Tuning a nanobody against a HEPN domain-containing protein

The starting design is a 116-residue nanobody set against a largely helical surface of its target, a HEPN domain-containing protein from Alphaproteobacteria. Every statement about binding is a prediction drawn from a modelled interface, with neither structures nor outcomes measured.

Target sequence: MADPSADHLKKLAEMRLADAVVLLEAGRHSAAYYLAGYSVECGLKSIIALSFRATVIPSPKLVSAVHTHDLVSLLTLAGLKHDLDGAGRSDPALEANWAFAAGWKETSRYETIDPFSANRMLTAVGDSDSGVIKWLRTHW

Starting nanobody: QVQLQESGGGLVQAGGSLRLSCAASGNTSSINDVGWYRQAPGKEREFVAGIFRRRTTYADSVKGRFTISRDNAKNTVYLQMNSLKPEDTAVYYCAALASPNGFDYWGQGTQVTVSS

A model of the two together, with the target as the first chain:
């Protein structure tokens, strides 16, 4: 599937985070870890998709660059790096949460994840006060 | 950069106790996540205990016997190990924050040997 609309991507981000919570409660640590990280990927791609709705036709290089699962690269493409750095200075928990989440890779679905790392990813991504998704919602 | 140094290992009889320390130096304000891992000879490294802010997590094999705690003023994380068993014999490593499968900074390790 090609990258869906910004609205679809933000809904997907919310659904994958909700799925990850259920999986964590069921003790499915590796799956919970993977889907929580994937929710952040979807959320960042939603914000990137919003930038494509300006009067500017995106370059082939930009379109190619969004075919990544590297969250740091996606944050930069979304134009949010400076804003997140600023928010992190005001909210150290958000800074710590992003630092942990930023280590996520799509290939994590092939890895065995310990219970601490799974719980920590769900906190990093889903915390109601300082979670990465909560912050991303302020931009979608 | 962050450097981690473990201490407190040694030889102890089964049923005894040890307290491990993980002292952090360098850019310690960036450290929020600390975990203890251990590796016995011929085995893969395994998770023991972790702490993030006020949340603690333990491997099933150590629940009720081990307690992880943090002293932020000393930039030190502790692992209190009680009711030690010969199967707890391993090199214990502390690790701090942030990669997809664990932590980016590792200490050199401290040997714990539990004799029967």
């Amino acid at each position: 599937m090609a990258d869906p609309s910004a609205d679809h991507l933000k809904k997907l981000a919310e659904m994958r985070l909700a799925d990850a919570v259920v999986l964590l409660e069921a003790g499915r640590h590796s799956a919970a870890y993977y889907l929580a990280g994937y929710s952040v990927e979807c959320g960042l791609k939603s914000i990137i998709a919003l930038s494509f709705r300006a009067t500017v036709i995106p370059s082939p290089k930009l379109v190619s660059a969004v075919h990544t699962h590297d969250l740091v690269s996606l944050l930069t493409l979304a134009g949010l790096k400076h804003d997140l750095d600023g928010a992190g200075r005001s909210d150290p928990a958000l800074e710590a949460n992003w630092a942990f989440a930023a280590g996520w890779k799509e290939t994590s679905r092939y890895e065995t994840i310990d219970p601490f790392s799974a719980n920590r990813m769900l906190t990093a991504v889903g915390d109601s006060d300082s979670g990465v998704i909560k912050w991303l919602r302020t931009h979608w | 950069q962050v450097q981690l140094q473990e201490s407190g290992g040694g030889l102890v009889q089964a049923g005894g106790s040890l307290r491990l320390s993980c002292a952090a130096s360098g850019n310690t304000s960036s450290i929020n996540d600390v975990g203890w891992y251990r590796q016995a000879p011929g085995k893969e490294r395994e998770f023991v205990a972790g702490i993030f802010r006020r949340r603690t997590t333990y491997a099933d094999s150590v629940k009720g016997r081990f307690t992880i705690s943090r002293d932020n003023a000393k930039n030190t994380v502790y692992l209190q190990m009680n009711s030690l068993k010969p199967e707890d014999t391993a090199v214990y490593y502390c690790a701090a924050l942030a990669s997809p499968n664990g932590f980016d900074y590792w200490g050199q390790g401290t040997q714990v040997t539990v004799s029967s």

Numbering runs sequentially along each chain, without an antibody scheme. Target Phe116 is surrounded by binder Asp33 in CDR1, Phe47 in the framework, Thr57 in CDR2 and Phe103 in CDR3. Asp33 also forms a salt bridge with target Arg120, framework Tyr37 hydrogen-bonds to target Asp114, and binder Leu97 rests against target Phe100. Each step mutates the baseline, meaning the best nanobody so far.

Step 1 makes p.Ala98Leu and p.Phe103Tyr in CDR3, and predicted binding is reduced. Ala98 has no steady partner, whereas Phe103 lies against target Phe116. The variant has no reliable pose, so its new contacts are unknown. Either leucine's bulk or a hydroxyl beside a nonpolar contact could be responsible, and both mutations are dropped.

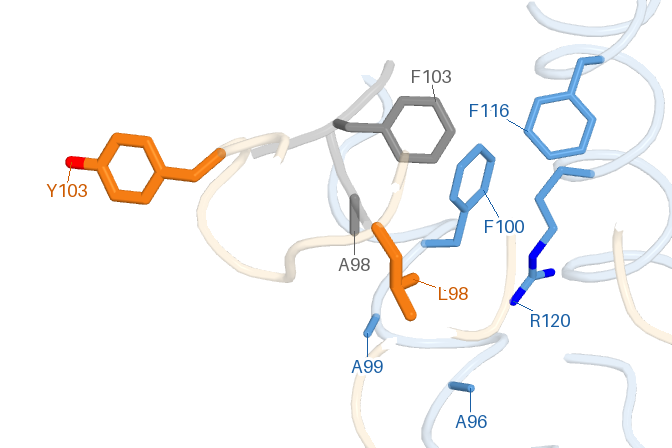
Mutations p.Ala98Leu and p.Phe103Tyr, with old side chains gray, new ones orange, and target residues including Phe100 and Phe116 blue. Here and below, any dashes link polar atoms that lie close in one sampled model; the text goes by what most predictions agree on, which may be fewer bonds.

Step 2 pairs p.Asn32Asp in CDR1 with p.Pro100Leu in CDR3, and the modelled interface deteriorates. Asn32 touches target Ala96, Pro100 has no consistent contact, and the variant's placement is uncertain. A charge beside alanine may be costly, or the loop may need proline's stiffness. Neither is kept.

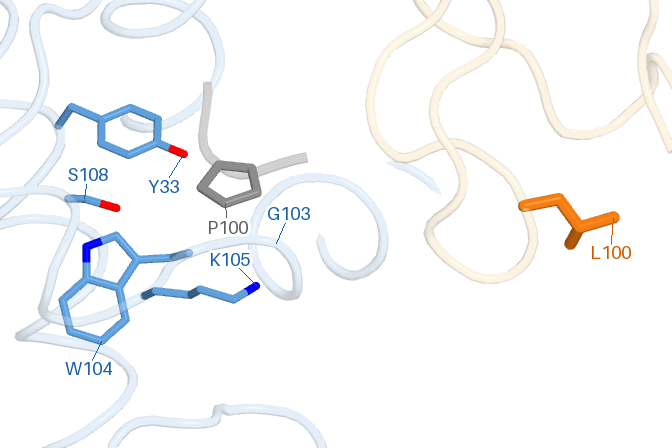
Mutation p.Pro100Leu, overlaid on the earlier pose near target Tyr33, Gly103 and Trp104.

Step 3, p.Phe52Lys with p.Thr57Ile in CDR2, underperforms in silico. In the baseline, which stands, Phe52 meets target Ala96 and Arg120, while Thr57 meets target Pro115 and Phe116. No dependable pose emerges. Lysine could be repelled by Arg120, though this pair alone cannot assign blame.

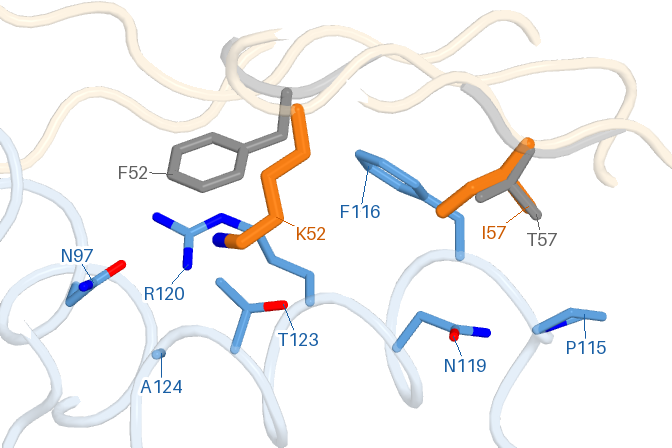
Mutations p.Phe52Lys and p.Thr57Ile on the earlier pose, with target Pro115, Phe116 and Arg120.

Step 4 combines p.Phe52Asn and p.Arg53Lys in CDR2. Predicted affinity is lower, so both are discarded. Arg53 only grazes target Ala93, and lysine preserves its charge. That makes the loss of Phe52's ring beside target Arg120 the likelier cause, although there is no trustworthy pose to check.

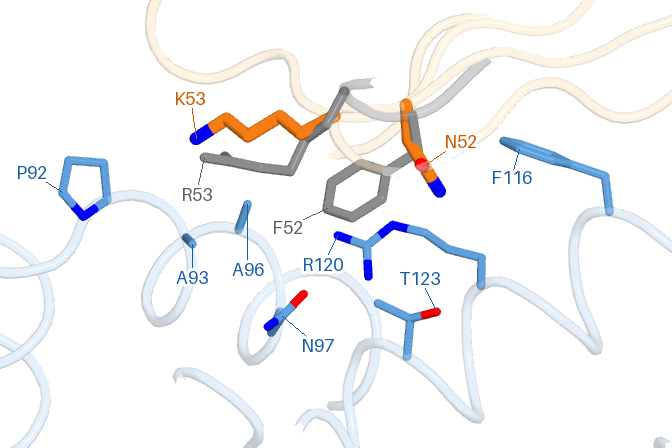
Mutations p.Phe52Asn and p.Arg53Lys on the earlier pose, with target Ala93, Ala96 and Arg120.

Step 5 brings p.Asp33Leu to CDR1 and p.Ser99Asn to CDR3, and is predicted to diminish binding. Ser99 has no stable contact to lose, but leucine cannot reproduce Asp33's salt bridge to target Arg120. This plausibly explains the result, though the variant cannot be placed with confidence. The baseline stays.

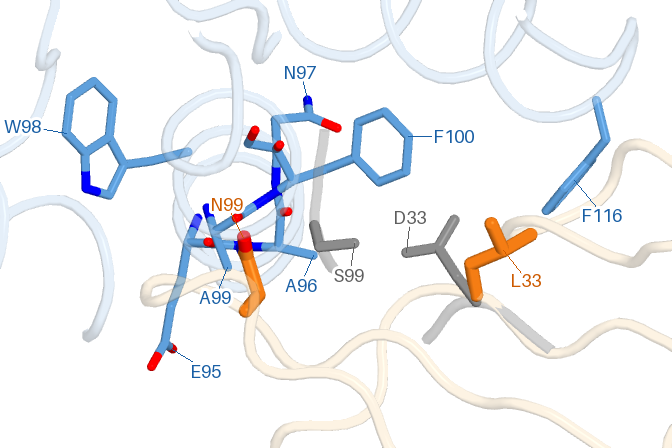
Mutations p.Asp33Leu and p.Ser99Asn on the earlier pose, with target Ala96, Phe100 and Phe116.

With p.Gly50Leu and p.Arg53Leu in CDR2 at step 6, the modelled interface deteriorates. Gly50 just brushes target Phe116, as Arg53 does target Ala93. The new arrangement is unresolved, but replacing glycine with leucine may crowd the space Phe116 occupies. Neither mutation goes forward.

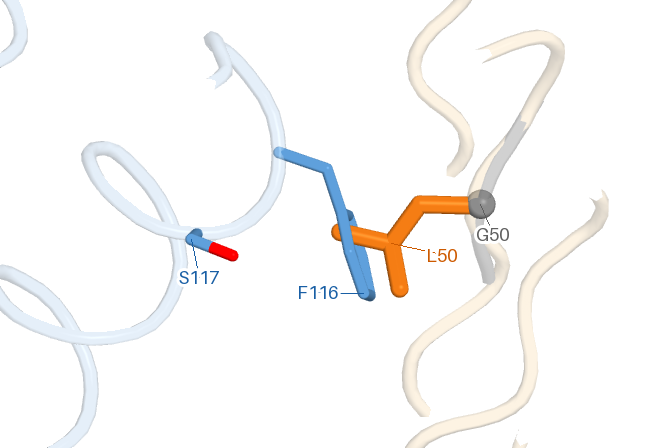
Mutation p.Gly50Leu on the earlier pose, beside target Phe116 and Ser117.

Step 7 makes p.Val34Leu alone in CDR1, and predicted binding is reduced. Val34 has only marginal contact with target Phe116 and the variant lacks a reliable pose, so contacts do not explain the loss. The larger side chain might disturb the nanobody's own packing. Valine stays.

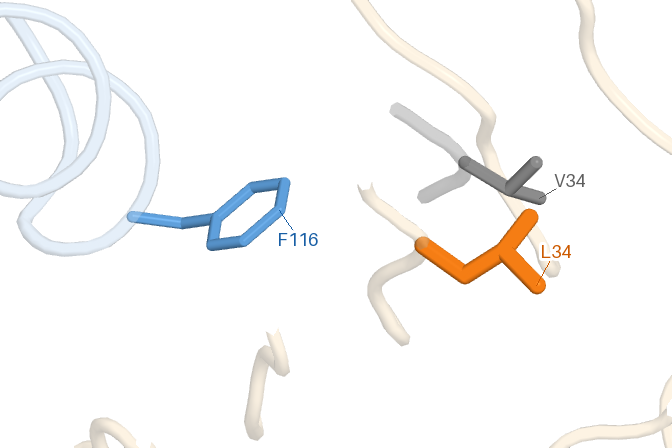
Mutation p.Val34Leu beside target Phe116.

Step 8 tries p.Thr57Arg in CDR2, which underperforms in silico and is dropped. Threonine fits against target Pro115 and Phe116, while the arginine variant finds no convincing placement. A long, charged side chain probably suits this nonpolar patch poorly.

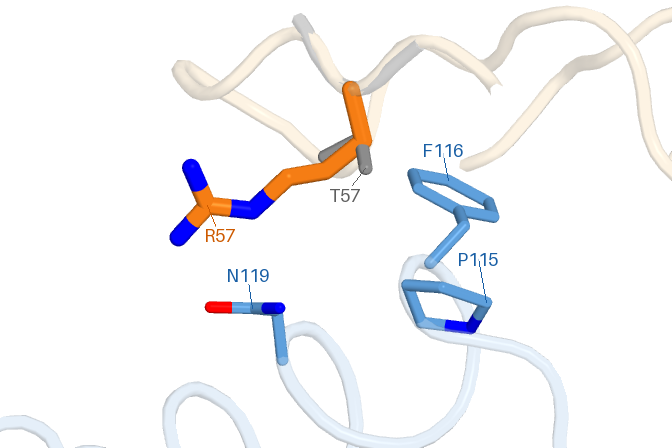
Mutation p.Thr57Arg on the earlier pose, with target Pro115, Phe116 and Asn119.

Step 9 joins p.Asp33Val in CDR1 to p.Phe52Leu in CDR2, and predicted affinity is lower. Both original residues engage target Arg120, one by charge and one by packing. The new pose is uncertain, but aliphatic side chains supply neither a salt bridge nor an aromatic face, and either loss could matter. Both are discarded.

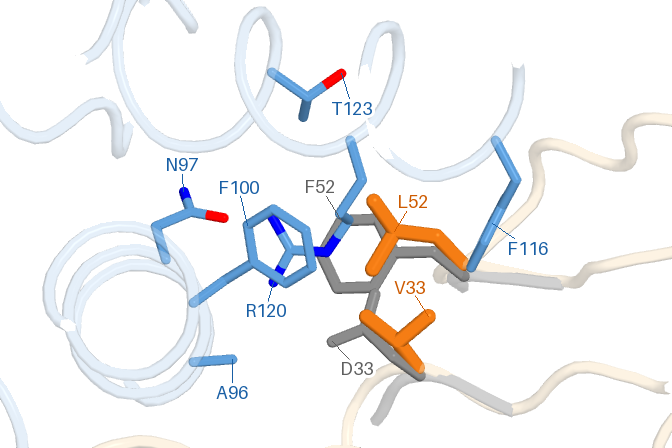
Mutations p.Asp33Val and p.Phe52Leu on the earlier pose, with target Phe100, Phe116 and Arg120.

Step 10 makes p.Thr57Ile alone, and the modelled interface improves, giving a new baseline. Isoleucine retains threonine's contacts with target Pro115 and Phe116 and also reaches Asn119. Elsewhere, binder Phe52 gains contact with target Asn119, and binder Arg53 forms a salt bridge with target Asp127. Keeping the branched shape while shedding the hydroxyl seems to suit this patch. The result also points to Lys52 as the liability in step 3.

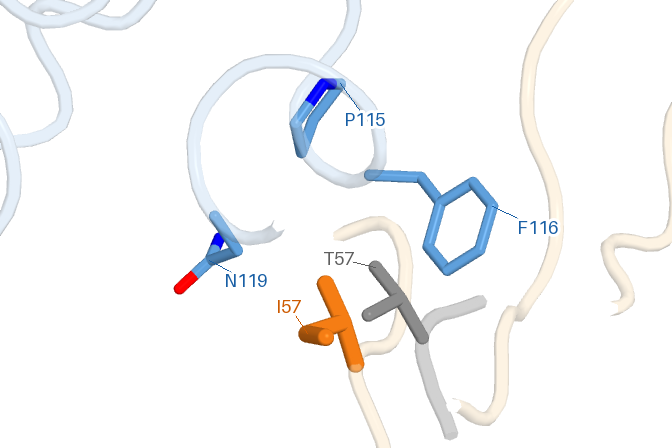
Mutation p.Thr57Ile with target Pro115, Phe116 and Asn119.

Step 11 combines p.Phe52Gln with the reversion p.Ile57Thr, and predicted binding is reduced. Baseline Phe52 now lies against target Phe116, Asn119, Arg120 and Thr123, whereas the variant has no dependable pose. Since the reversion undoes the previous gain, glutamine's own effect cannot be separated. Phe52 and Ile57 stay.

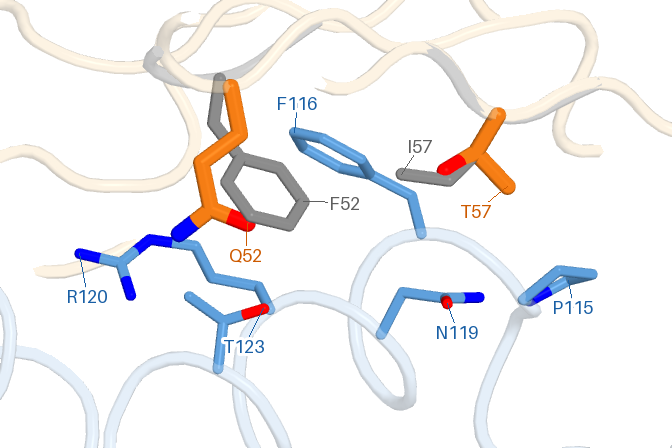
Mutations p.Phe52Gln and p.Ile57Thr on the earlier pose, with target Phe116, Asn119 and Arg120.

Step 12 introduces p.Ser99Pro and p.Asn101Gly in CDR3, and is predicted to boost binding. Neither old residue has a steady partner. Now Pro99 rests on target Ala99, and Gly101 lightly touches target Tyr33. Proline restricts the backbone while glycine permits unusual turns, so together they may shape the loop to the surface. Both join the baseline, with their separate contributions unknown.

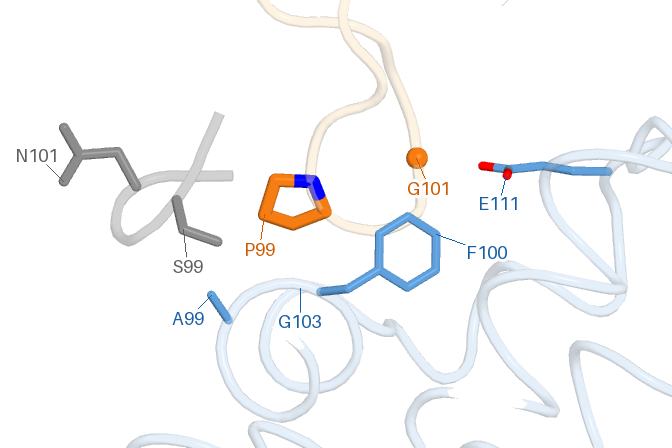
Mutations p.Ser99Pro and p.Asn101Gly, with the old binder overlaid on the new pose near target Ala99, Phe100 and Gly103.

Step 13, p.Ala98Gln in CDR3, outperforms the baseline in silico and is kept. Alanine has no consistent contact, and glutamine only skims target Phe100, while binder Arg53 settles against target Ala93. Such sparse direct contact hardly explains the gain, which may be indirect.

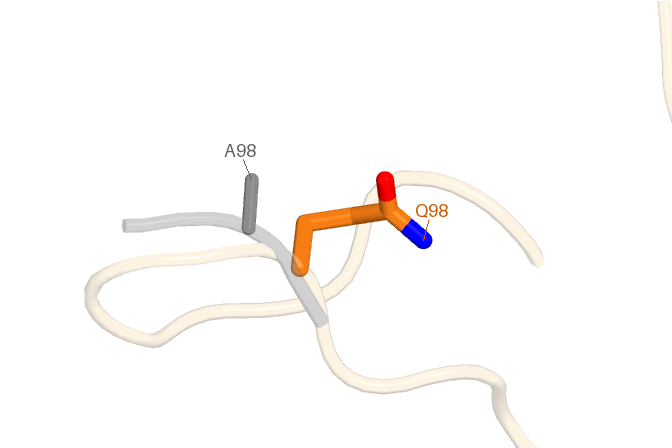
Mutation p.Ala98Gln, with no target residue close enough to draw.

Step 14 makes p.Phe52Asp in CDR2, and predicted affinity is far lower. Phenylalanine sits snugly against target Phe116, Arg120 and Thr123, but aspartate scarcely reaches the first two. Binder Arg53 and Pro99 also lose their packing against target Ala93 and Phe100, respectively. A new salt bridge from binder Arg54 to target Asp127 and a hydrogen bond from binder Arg55 to target Asn119 do not compensate. Even beside an arginine, a broad ring appears more valuable here than an opposite charge. Phe52 stays.

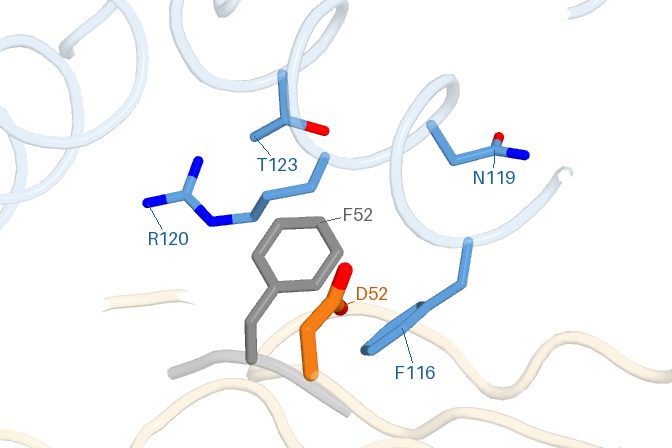
Mutation p.Phe52Asp with target Phe116, Asn119, Arg120 and Thr123.

Step 15 pairs p.Arg55Asn with p.Ile57Val in CDR2, and predicted binding is improved. Arg55 contacts target Thr123 and forms a salt bridge with Asp127, whereas Asn55 merely grazes Thr123. Val57 keeps isoleucine's contact with target Asn119 but not with Phe116. These lost contacts do not explain the gain, and neither mutation is isolated, but the salt bridge seems dispensable. Both are kept.

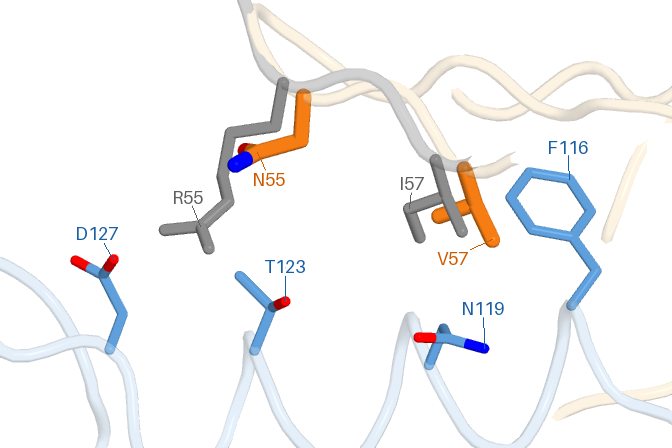
Mutations p.Arg55Asn and p.Ile57Val with target Phe116, Asn119, Thr123 and Asp127.

The best design carries p.Arg55Asn, p.Thr57Val, p.Ala98Gln, p.Ser99Pro and p.Asn101Gly relative to the start. Its predicted binding is greatly improved, and its interface is modelled with confidence.

Final nanobody: QVQLQESGGGLVQAGGSLRLSCAASGNTSSINDVGWYRQAPGKEREFVAGIFRRNTVYADSVKGRFTISRDNAKNTVYLQMNSLKPEDTAVYYCAALQPPGGFDYWGQGTQVTVSS

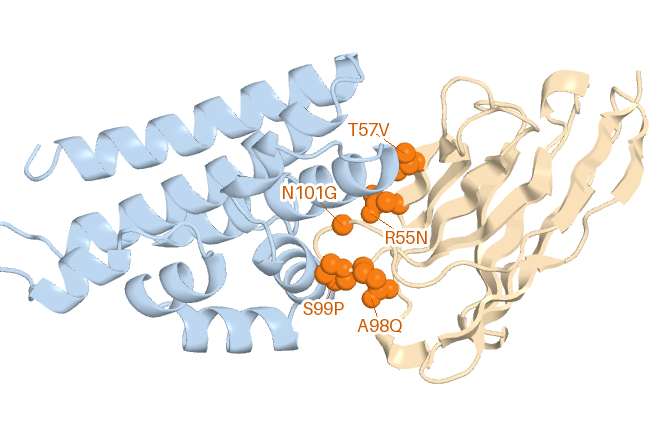
The final complex, with the target pale blue, the binder pale orange and side chains that differ from the start as orange spheres.

The predictions favor a binder that surrounds target Phe116 with nonpolar side chains, here Phe47, Phe52, Leu97 and Phe103. Polar anchors border this cluster: binder Asp33 pairs with target Arg120, binder Tyr37 with target Asp114, and the backbone of binder Gly102 with target Ser117. Several of these positions are never mutated, so their importance rests on the model's geometry alone.

They also favor a branched, nonpolar residue at binder position 57 and a CDR3 bearing Gln98, Pro99, Pro100 and Gly101. In that loop, Pro99 meets target Phe100, while Pro100 lies against target Gly103 and Trp104 and makes a backbone hydrogen bond to target Tyr33. The clearest thing to avoid is trading the aromatic ring at binder position 52 for aspartate. The predictions also disfavor arginine at 57 and leucine at 34, while paired mutations suggest, less firmly, keeping the acid at 33 and leaving position 50 small.